Target: ArsR/SmtB family transcription factor, from Photobacterium.

Target sequence: MNTEQATTLFDSLSSGVRLDAWRLLVKAGFEGKVAGEMAREMDIAPNALSFHLKAMLHAGLVSVEQQGRFQRYRANIPVMMDLIAYLTENCCAGETDTECHPDKLSACCPDNRSKRN

Starting design, a 75-residue minibinder: SEEIEAFEKYFEILGKDEEEIIDLAMLYMAALRALANMEDEEDKKEMRRLIRRMRKALRKLYKKLKKKYLKKAHH

Predicted structure:
């Protein structure tokens, strides 16, 4: 996982509709949900949901399987786990004496103890 | 500061369920950005403490998800 990948994932999630869709797919587990089922449960137009699901697919947050005429979506949990690990383990390979990258994802060193004296 | 109190209130609302891990990650990211723009050292110290709490909560949810999905994943 790199900064560009992480930024793309967060940009995709910065929508209330996409967050709600993500939560539904996490609850569905390995089975996932058909796009039509999701639209009904979320009470939104199918075309509006399709637009958001395609954006999430492009970002790598979900996968899609064609089942005849239906599209079944699943949350890409491994990608989400990689993102959280990226955010919380180390932004600068664990170096406390090295400057963290200035971007918000790379600002992972909130304790600025690199200043010894 | 009012900004730090707002972040803390949102943090107290979030982080209770695995489904909220993305919401918490977004809040954590926003807090890091706010810290980068802060000038007051007392605010910076307070925000850093809050960010550490958010990071710990994110890691707890991460461990729960990892345990749940590794059990179900076939890798």

Everything that follows is computed, not measured: a structure prediction model supplies both the structures and the verdicts, and no assay has checked them.

## Candidate 1: positions 19 and 69

Problem: The starting design is the current lead. What happens when p.Glu19Trp on binder helix 2 joins p.Tyr69Phe on helix 3? The first swap trades a negative charge for a large aromatic ring; the second removes only a hydroxyl group.

Solution: The pair is predicted to be tolerated, with no real change, so the lead stays as it was. The model does not settle on a trustworthy placement for the binder before or after the swaps. No contacts can therefore be read at either position, and the result has no structural explanation.

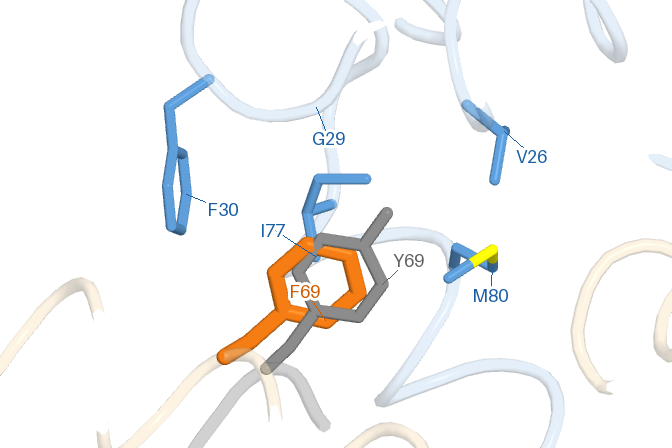
Close-up of p.Tyr69Phe, old side chain gray and new one orange, with target residues Val26, Gly29, Phe30, Ile77 and Met80 in blue. Each close-up shows one of several predicted models, with close polar atoms joined by dashes; the discussion ignores those that don't recur across predictions.

## Candidate 2: positions 35 and 72

Problem: Can the lead accept p.Leu35Phe on helix 2 together with p.Lys72Arg near the end of helix 3? One swap enlarges a greasy side chain, and the other keeps a positive charge.

Solution: Yes, in the sense that both swaps together are predicted to be tolerated; they bring no gain and are not kept. Each is conservative in character, which may be why little changes. The binder's placement remains uncertain, so contacts can neither support nor contradict that inference.

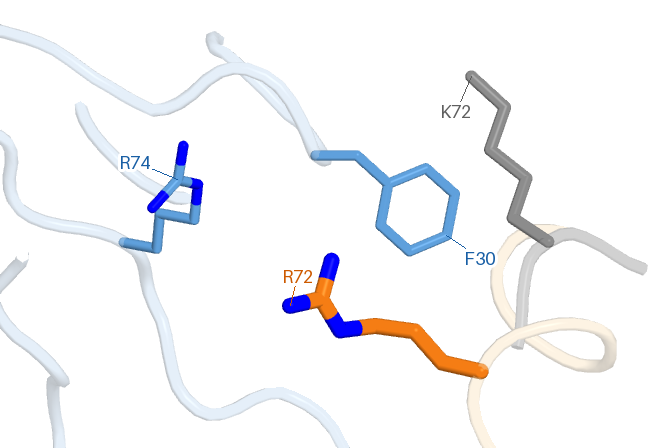
Close-up of p.Lys72Arg, with the old binder laid onto the new pose and target residues Phe30 and Arg74 drawn.

## Candidate 3: positions 21 and 72

Problem: Position 72 is tried with a greasy side chain this time, as p.Lys72Ile, alongside p.Ile21Ala on helix 2. How does the lead respond to losing a charge at one site and greasy bulk at the other?

Solution: It hardly responds. The combination is predicted to be tolerated and ranks about level with the lead, which is retained. With no dependable placement in either version, the roles of Ile21 and Lys72 at the interface cannot be judged here, and the contacts offer no reason for the result.

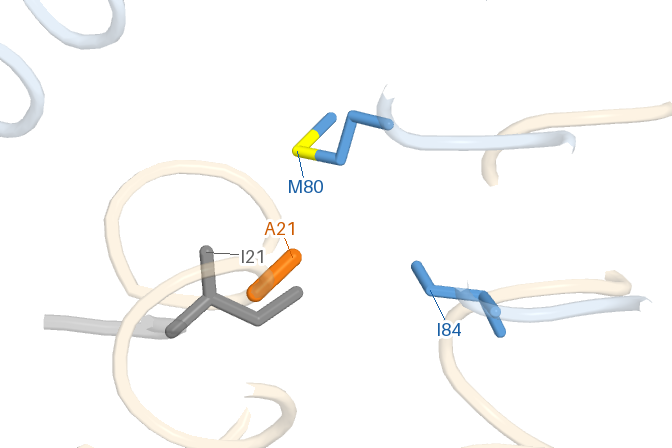
Close-up of p.Ile21Ala, with target residues Met80 and Ile84 drawn.

## Candidate 4: positions 25 and 52

Problem: What if a long, positively charged side chain replaces a very small one on helix 2, p.Ala25Arg, while helix 3 gives up a positive charge through p.Arg52Asn?

Solution: This candidate is predicted to be damaging, and neither swap is carried forward. A plausible reason is that arginine is too bulky and too charged for a site that held alanine. That is only an inference: the binder has no reliable placement, and the two swaps were never separated.

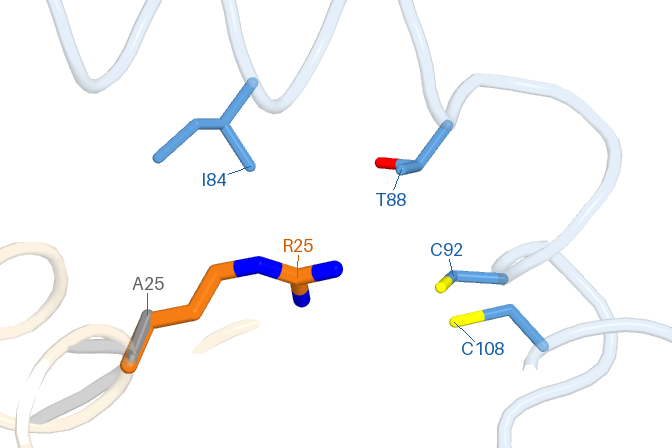
Close-up of p.Ala25Arg, with the old binder laid onto the new pose and target residues Ile84, Thr88, Cys92 and Cys108 drawn.

## Candidate 5: positions 35 and 69

Problem: Does an even larger ring suit position 35? Here p.Leu35Trp on helix 2 is paired with p.Tyr69Phe on helix 3, a swap already seen in the first candidate.

Solution: The outcome is neutral: the pair is predicted to be tolerated, and the current lead is unchanged. Phenylalanine at 69 keeps the aromatic ring of tyrosine, which may help explain why it has now passed twice without evident harm. Contacts are still unavailable at both positions.

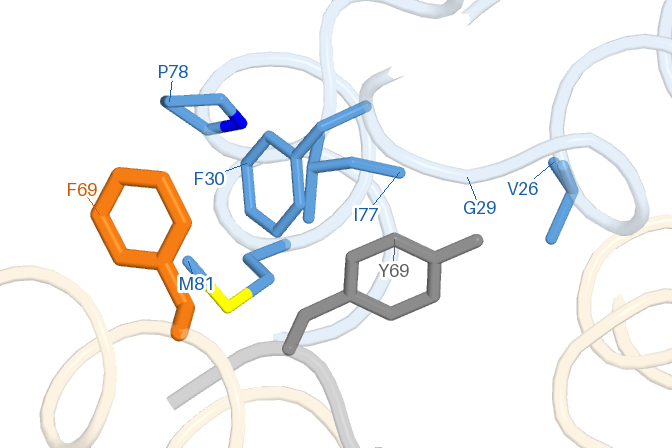
Close-up of p.Tyr69Phe, with target residues Val26, Gly29, Phe30, Ile77, Pro78 and Met81 drawn.

## Candidate 6: positions 66 and 69

Problem: Now the ring at 69 goes altogether. What follows when p.Tyr69Ala is combined with p.Lys66Asn, one helical turn earlier on helix 3?

Solution: The double swap is predicted to be damaging, and the lead keeps Lys66 and Tyr69. Alanine removes the aromatic surface that phenylalanine preserved, so loss of the ring is a reasonable suspect. Lys66 loses its charge in the same candidate, however, and without a settled placement the blame cannot be divided.

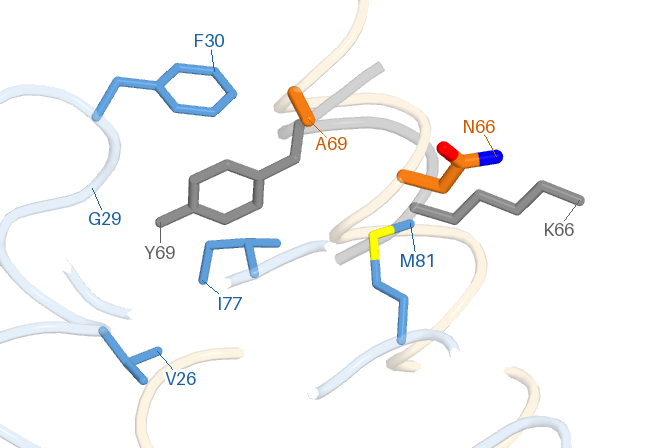
Close-up of p.Tyr69Ala and p.Lys66Asn, with target residues Val26, Gly29, Phe30, Ile77 and Met81 drawn.

## Candidate 7: positions 28 and 62

Problem: Two tyrosines become lysines at once: p.Tyr28Lys on helix 2 and p.Tyr62Lys on helix 3. Can flexible positive charges stand in for two aromatic rings?

Solution: Not according to the model, which ranks the candidate below the lead; the pair is predicted to be damaging. Two rings are lost and two charges added, and either change might matter. The contacts are silent because no placement is trusted, so both tyrosines stay.

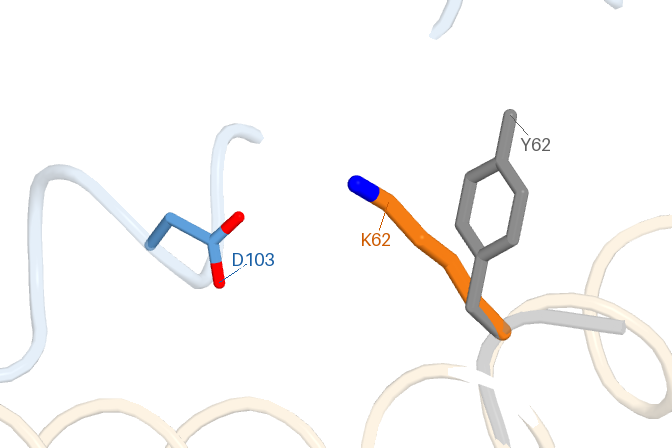
Close-up of p.Tyr62Lys, with the old binder laid onto the new pose and target residue Asp103 drawn.

## Candidate 8: positions 33 and 59

Problem: How much do two of the binder's arginines matter? The test reverses a charge on helix 2 with p.Arg33Asp and puts a smaller ring on helix 3 with p.Arg59His.

Solution: Taken together, these swaps are predicted to be tolerated, leaving the ranking about where it was and the lead untouched. Reversing a charge might have been expected to show an effect, yet none is visible. Neither position has a dependable contact to examine, so the neutrality goes unexplained.

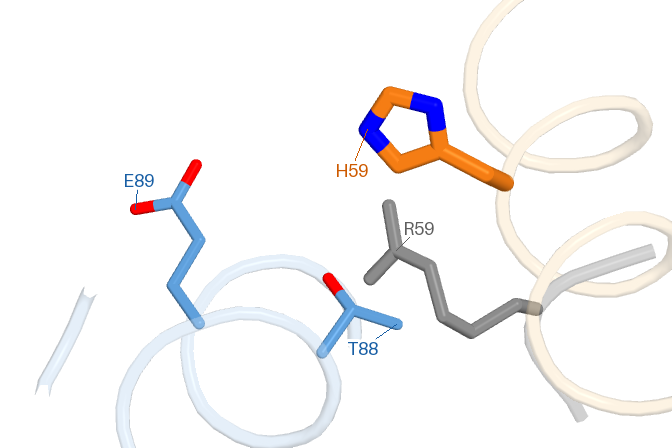
Close-up of p.Arg59His, with target residues Thr88 and Glu89 drawn.

## Candidate 9: positions 26 and 58

Problem: What happens if a greasy helix 2 side chain becomes negatively charged, p.Met26Glu, while a helix 3 leucine grows into a tryptophan, p.Leu58Trp?

Solution: The lead fares better than this candidate, whose swaps are predicted to be damaging in combination. Glutamate cannot replace methionine's greasy surface, and tryptophan needs much more room than leucine. Either could be responsible, but with no reliable placement that remains chemistry-based inference. Both swaps are dropped.

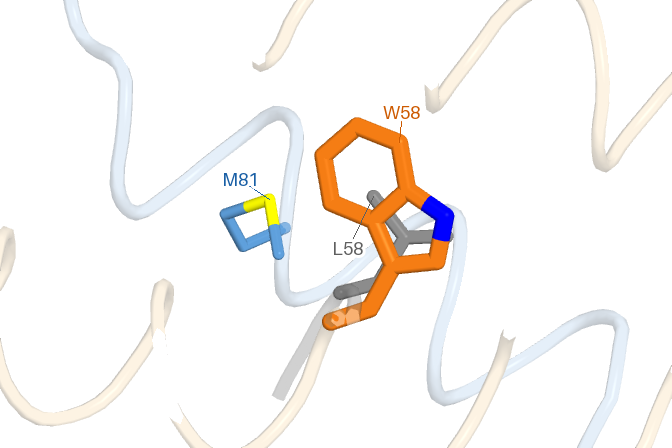
Close-up of p.Leu58Trp, with the old binder laid onto the new pose and target residue Met81 drawn.

## Candidate 10: positions 32 and 62

Problem: Position 62 returns, now with arginine. What does p.Tyr62Arg on helix 3 do in company with p.Leu32His on helix 2?

Solution: The pair is predicted to be advantageous, and both swaps are carried forward in a new lead. The binder now has a placement that can be read. Arg62 makes a side-chain hydrogen bond to the backbone of target Met81 and rests against Met81, Ile84 and Ala85. His32 only grazes target Cys91. Arginine's reach and polar end may suit this spot, though the credit is formally shared.

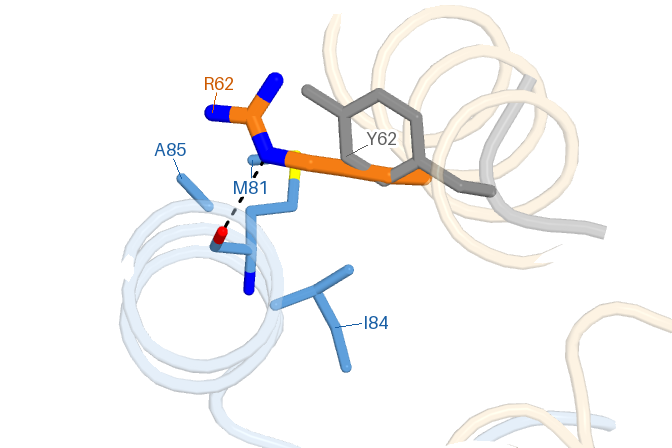
Close-up of p.Tyr62Arg, with target residues Met81, Ile84 and Ala85 drawn.

## Candidate 11: positions 22 and 36

Problem: Does a longer, more flexible greasy side chain improve helix 2? The new lead is given p.Ile22Met, along with p.Ala36Lys further down the same helix.

Solution: No improvement appears; the swaps are predicted to be tolerated and are left behind. Ile22 touches target Leu13, Leu19, Trp22 and Met80. Met22 gives up Leu19 and reaches Leu83, while the binder shifts and its Leu65 picks up Met80. One greasy set of contacts largely replaces another, which may account for the balance. Position 36 has no steady target contact in either version.

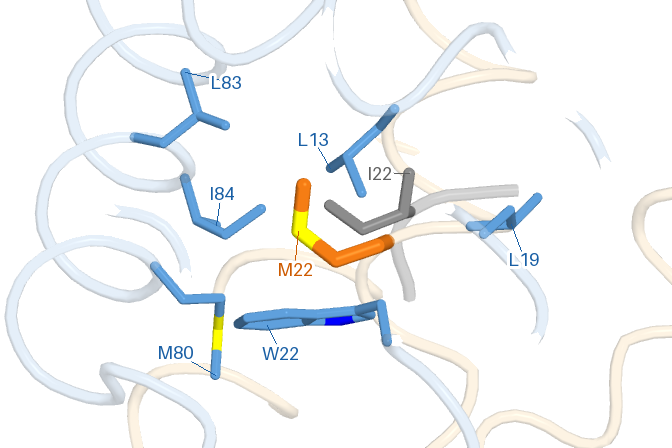
Close-up of p.Ile22Met, with target residues Leu13, Leu19, Trp22, Met80, Leu83 and Ile84 drawn.

## Candidate 12: positions 33 and 69

Problem: Can a branched greasy side chain do the work of an aromatic one? On helix 3 the swap is p.Tyr69Ile; on helix 2 it is p.Arg33Met.

Solution: This candidate falls far behind the lead, its swaps predicted to be severely damaging, and neither is retained. Tyr69 had packed against target Phe30, Ile77 and Pro78, whereas Arg33 had no steady contact. Afterwards the placement is no longer dependable. Isoleucine is greasy but has no ring, so lost aromatic surface is the likelier cause, though the pair was not split.

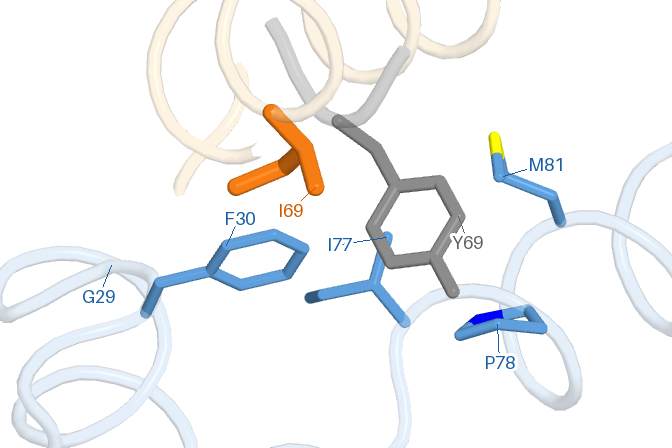
Close-up of p.Tyr69Ile, with target residues Gly29, Phe30, Ile77, Pro78 and Met81 drawn.

## Candidate 13: positions 29 and 62

Problem: What if the charge at position 62 is reversed? The candidate combines p.Arg62Glu on helix 3 with p.Met29Gln on helix 2.

Solution: Both swaps are rejected, since together they are predicted to be damaging. In the lead, Met29 lies against target Phe10 and Leu87, and Arg62 holds the Met81 backbone. Neither set of contacts can be relied on afterwards. Glutamine is a more polar partner for a greasy patch, and glutamate reverses arginine's charge, so each swap could plausibly contribute.

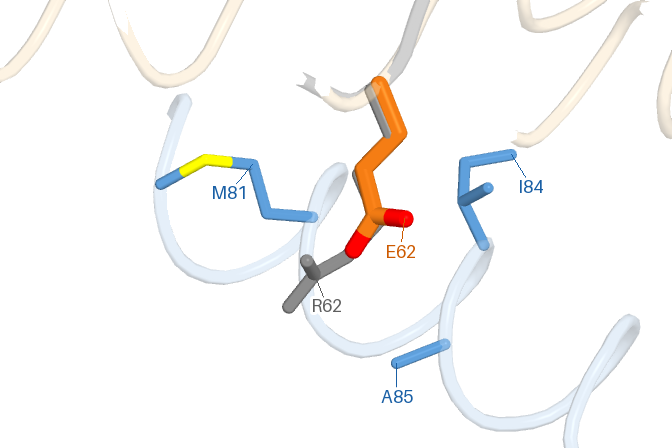
Close-up of p.Arg62Glu, with target residues Met81, Ile84 and Ala85 drawn.

## Candidate 14: positions 51 and 65

Problem: Would a bigger greasy side chain on helix 3 cover more of the target? Here p.Leu65Phe is joined by p.Ile51Met.

Solution: It covers more locally, but the candidate is predicted to be merely tolerated, and the lead stands. Leu65 touches target Ile77; Phe65 touches Val26, Ile77 and Met80. As the pose shifts, binder Glu19 loses Val26, Ile22 loses Leu19 and Arg55 loses Thr88. Those losses may offset the local gain. Position 51 has no steady contact before or after.

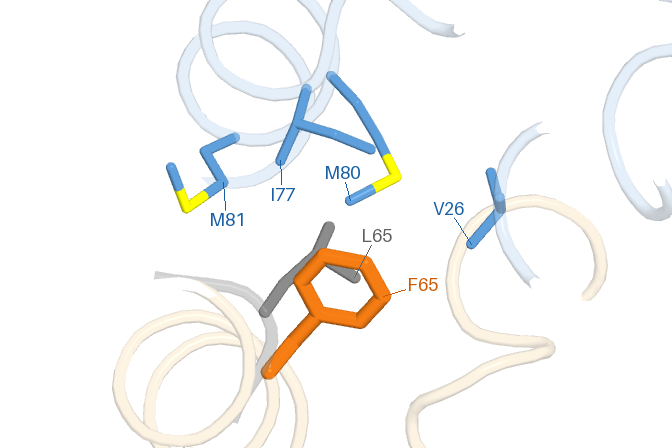
Close-up of p.Leu65Phe, with target residues Val26, Ile77, Met80 and Met81 drawn.

## Candidate 15: positions 28 and 62

Problem: Is greasy length enough at position 62, without the charge? The candidate carries p.Arg62Met on helix 3 and p.Tyr28Lys on helix 2.

Solution: The pair is predicted to be highly damaging, far below the lead, which keeps both original residues. Tyr28 makes only marginal contact with target Leu87, Thr88 and Cys91, while Arg62 has its hydrogen bond and packing around Met81. The new version has no dependable placement. Methionine's side chain cannot supply arginine's charged, polar end, a likely but unisolated cause.

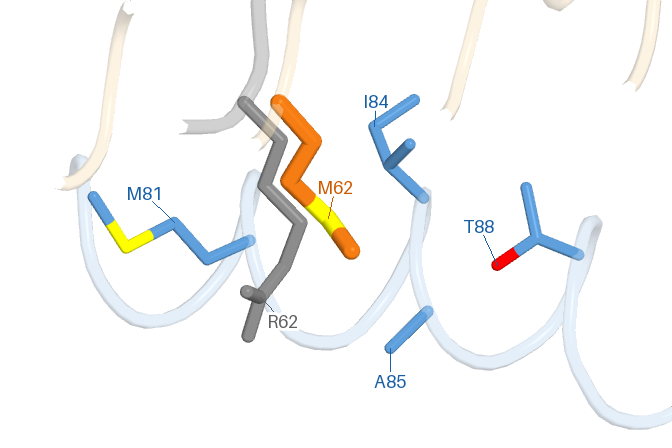
Close-up of p.Arg62Met, with target residues Met81, Ile84, Ala85 and Thr88 drawn.

## Candidate 16: positions 22 and 44

Problem: Position 22 was lengthened earlier; what if it is cut back instead? On helix 2 the swap is p.Ile22Ala, and at the start of helix 3 it is p.Lys44Arg.

Solution: The combination is predicted to be strongly advantageous, and both swaps enter the new lead. Curiously, Ala22 touches less of the target than Ile22 did: Leu13 and Trp22 remain, while Leu19 and Met80 are lost. Binder Met26 gains Ser14. A smaller side chain may relieve crowding, but the contacts alone do not explain so large a gain. Position 44 has no steady contact in either version.

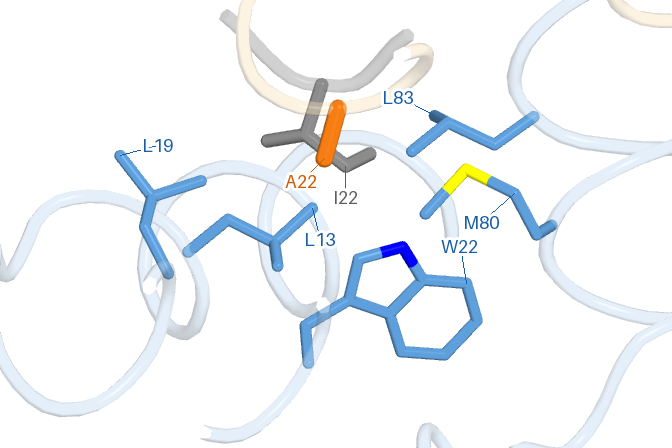
Close-up of p.Ile22Ala, with target residues Leu13, Leu19, Trp22, Met80 and Leu83 drawn.

## Candidate 17: positions 18 and 66

Problem: Two charges are removed, one of each sign: p.Glu18Ala on helix 2 and p.Lys66Val on helix 3. Does the lead need them?

Solution: Apparently at least one is useful, because the pair is predicted to be damaging and is not adopted. Yet the listed contacts do not move. Residue 18 has only a slight touch on target Val26 in both versions, and residue 66 stays against Met81. Lost charge could matter in ways a contact list misses, but nothing here shows how.

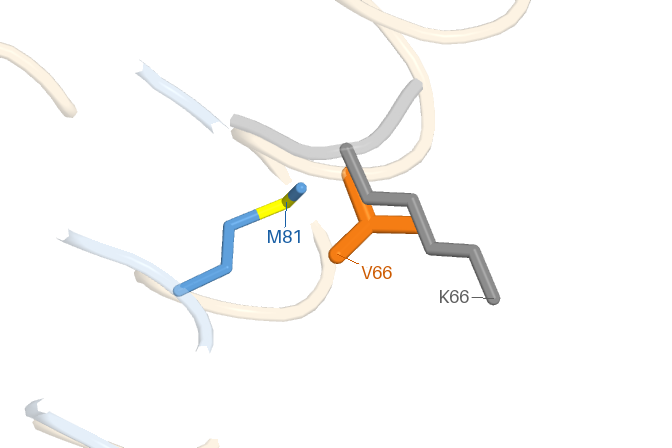
Close-up of p.Lys66Val, with target residue Met81 drawn.

## Candidate 18: positions 23 and 26

Problem: Binder Asp23 faces the target's own Arg23, an apparently ideal pairing of charges. What happens when p.Asp23His replaces it and, on the same helix, p.Met26Val shortens a greasy side chain?

Solution: The pair is predicted to be advantageous, and both swaps are carried forward. Asp23's salt bridge with target Arg23 goes, but His23 hydrogen-bonds to target Asp20 and Arg23 and packs against Leu19 and Arg23. Binder Glu20 now forms a salt bridge with Arg23. Val26 keeps Phe10 and Leu19 while losing Leu13 and Ser14. The richer polar network may help, though the swaps were not tested apart.

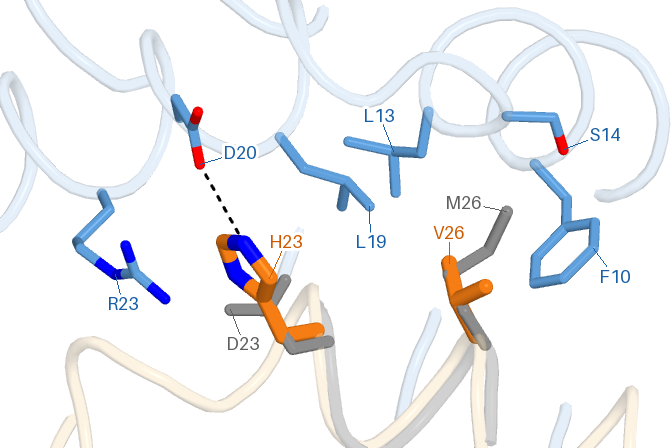
Close-up of p.Met26Val and p.Asp23His, with target residues Phe10, Leu13, Ser14, Leu19, Asp20 and Arg23 drawn.

## Candidate 19: positions 19 and 29

Problem: Can helix 2 be trimmed further? This candidate has p.Glu19Ser and p.Met29Val.

Solution: It can, but without benefit: the swaps are predicted to be tolerated, and the lead is unchanged. Ser19 keeps target Val26 and Lys27 but loses Arg23, which Glu19 had reached. Val29 keeps Phe10 and exchanges Leu87 for Cys108 as the pose shifts. The greasy character at 29 survives, which may be why little is lost.

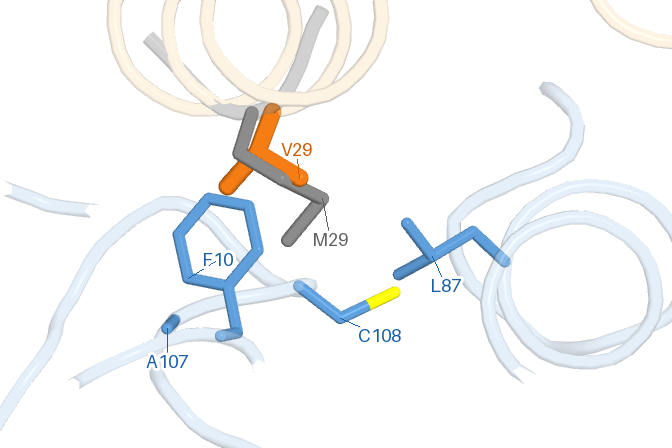
Close-up of p.Met29Val, with target residues Phe10, Leu87, Ala107 and Cys108 drawn.

The overall best is therefore the lead from candidate 18, predicted to be far better than the start. It carries p.Ala22-producing p.Ile22Ala, p.Asp23His, p.Met26Val, p.Leu32His, p.Lys44Arg and p.Tyr62Arg.

Final design: SEEIEAFEKYFEILGKDEEEIAHLAVLYMAAHRALANMEDEEDRKEMRRLIRRMRKALRKLRKKLKKKYLKKAHH

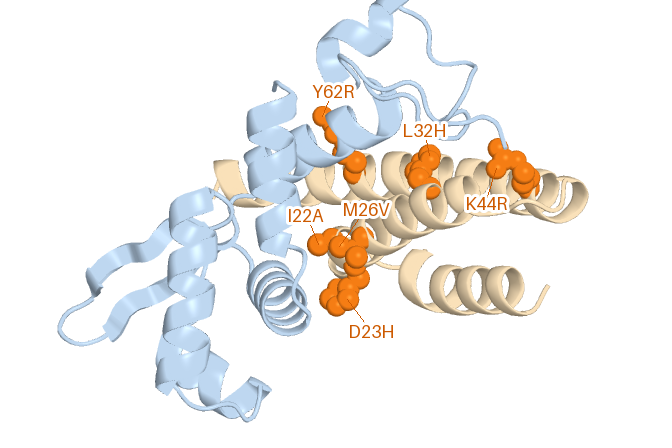
The whole final complex, target pale blue and binder pale orange, with side chains that differ from the start shown as orange spheres.

## What this target wants from a binder

Which positions carry the interface? In the final model, binder helix 2 contributes residues 19 to 23, 26 and 29, and helix 3 contributes a face running from Arg55 to Ala73.

What does each region need? Along helix 2, the predictions favor compact greasy side chains at 22 and 26, beside target Phe10, Leu13, Leu19 and Trp22. Position 29 also appears to want a greasy residue: valine was tolerated, while glutamine appeared in a damaging pair. Near target Asp20 and Arg23, His23 and Glu20 supply polar and charged partners.

On helix 3, arginine is the favored choice at 62, where it meets the Met81 backbone. Lysine, glutamate and methionine there all belonged to damaging pairs. Position 69 favors an aromatic ring beside Ile77 and Pro78; phenylalanine was tolerated twice, while alanine and isoleucine came in damaging pairs. Lys66 is best kept, since both of its replacements coincided with losses, although partners confuse the evidence.

What should be avoided? The predictions caution against a negative charge at 26 and a large charged side chain at 25, both with the doubt that comes from paired swaps and unsettled placements. They also warn against counting contacts as a goal in itself: Phe65 gained some without a better ranking, and Ala22 lost some in a candidate that rose sharply.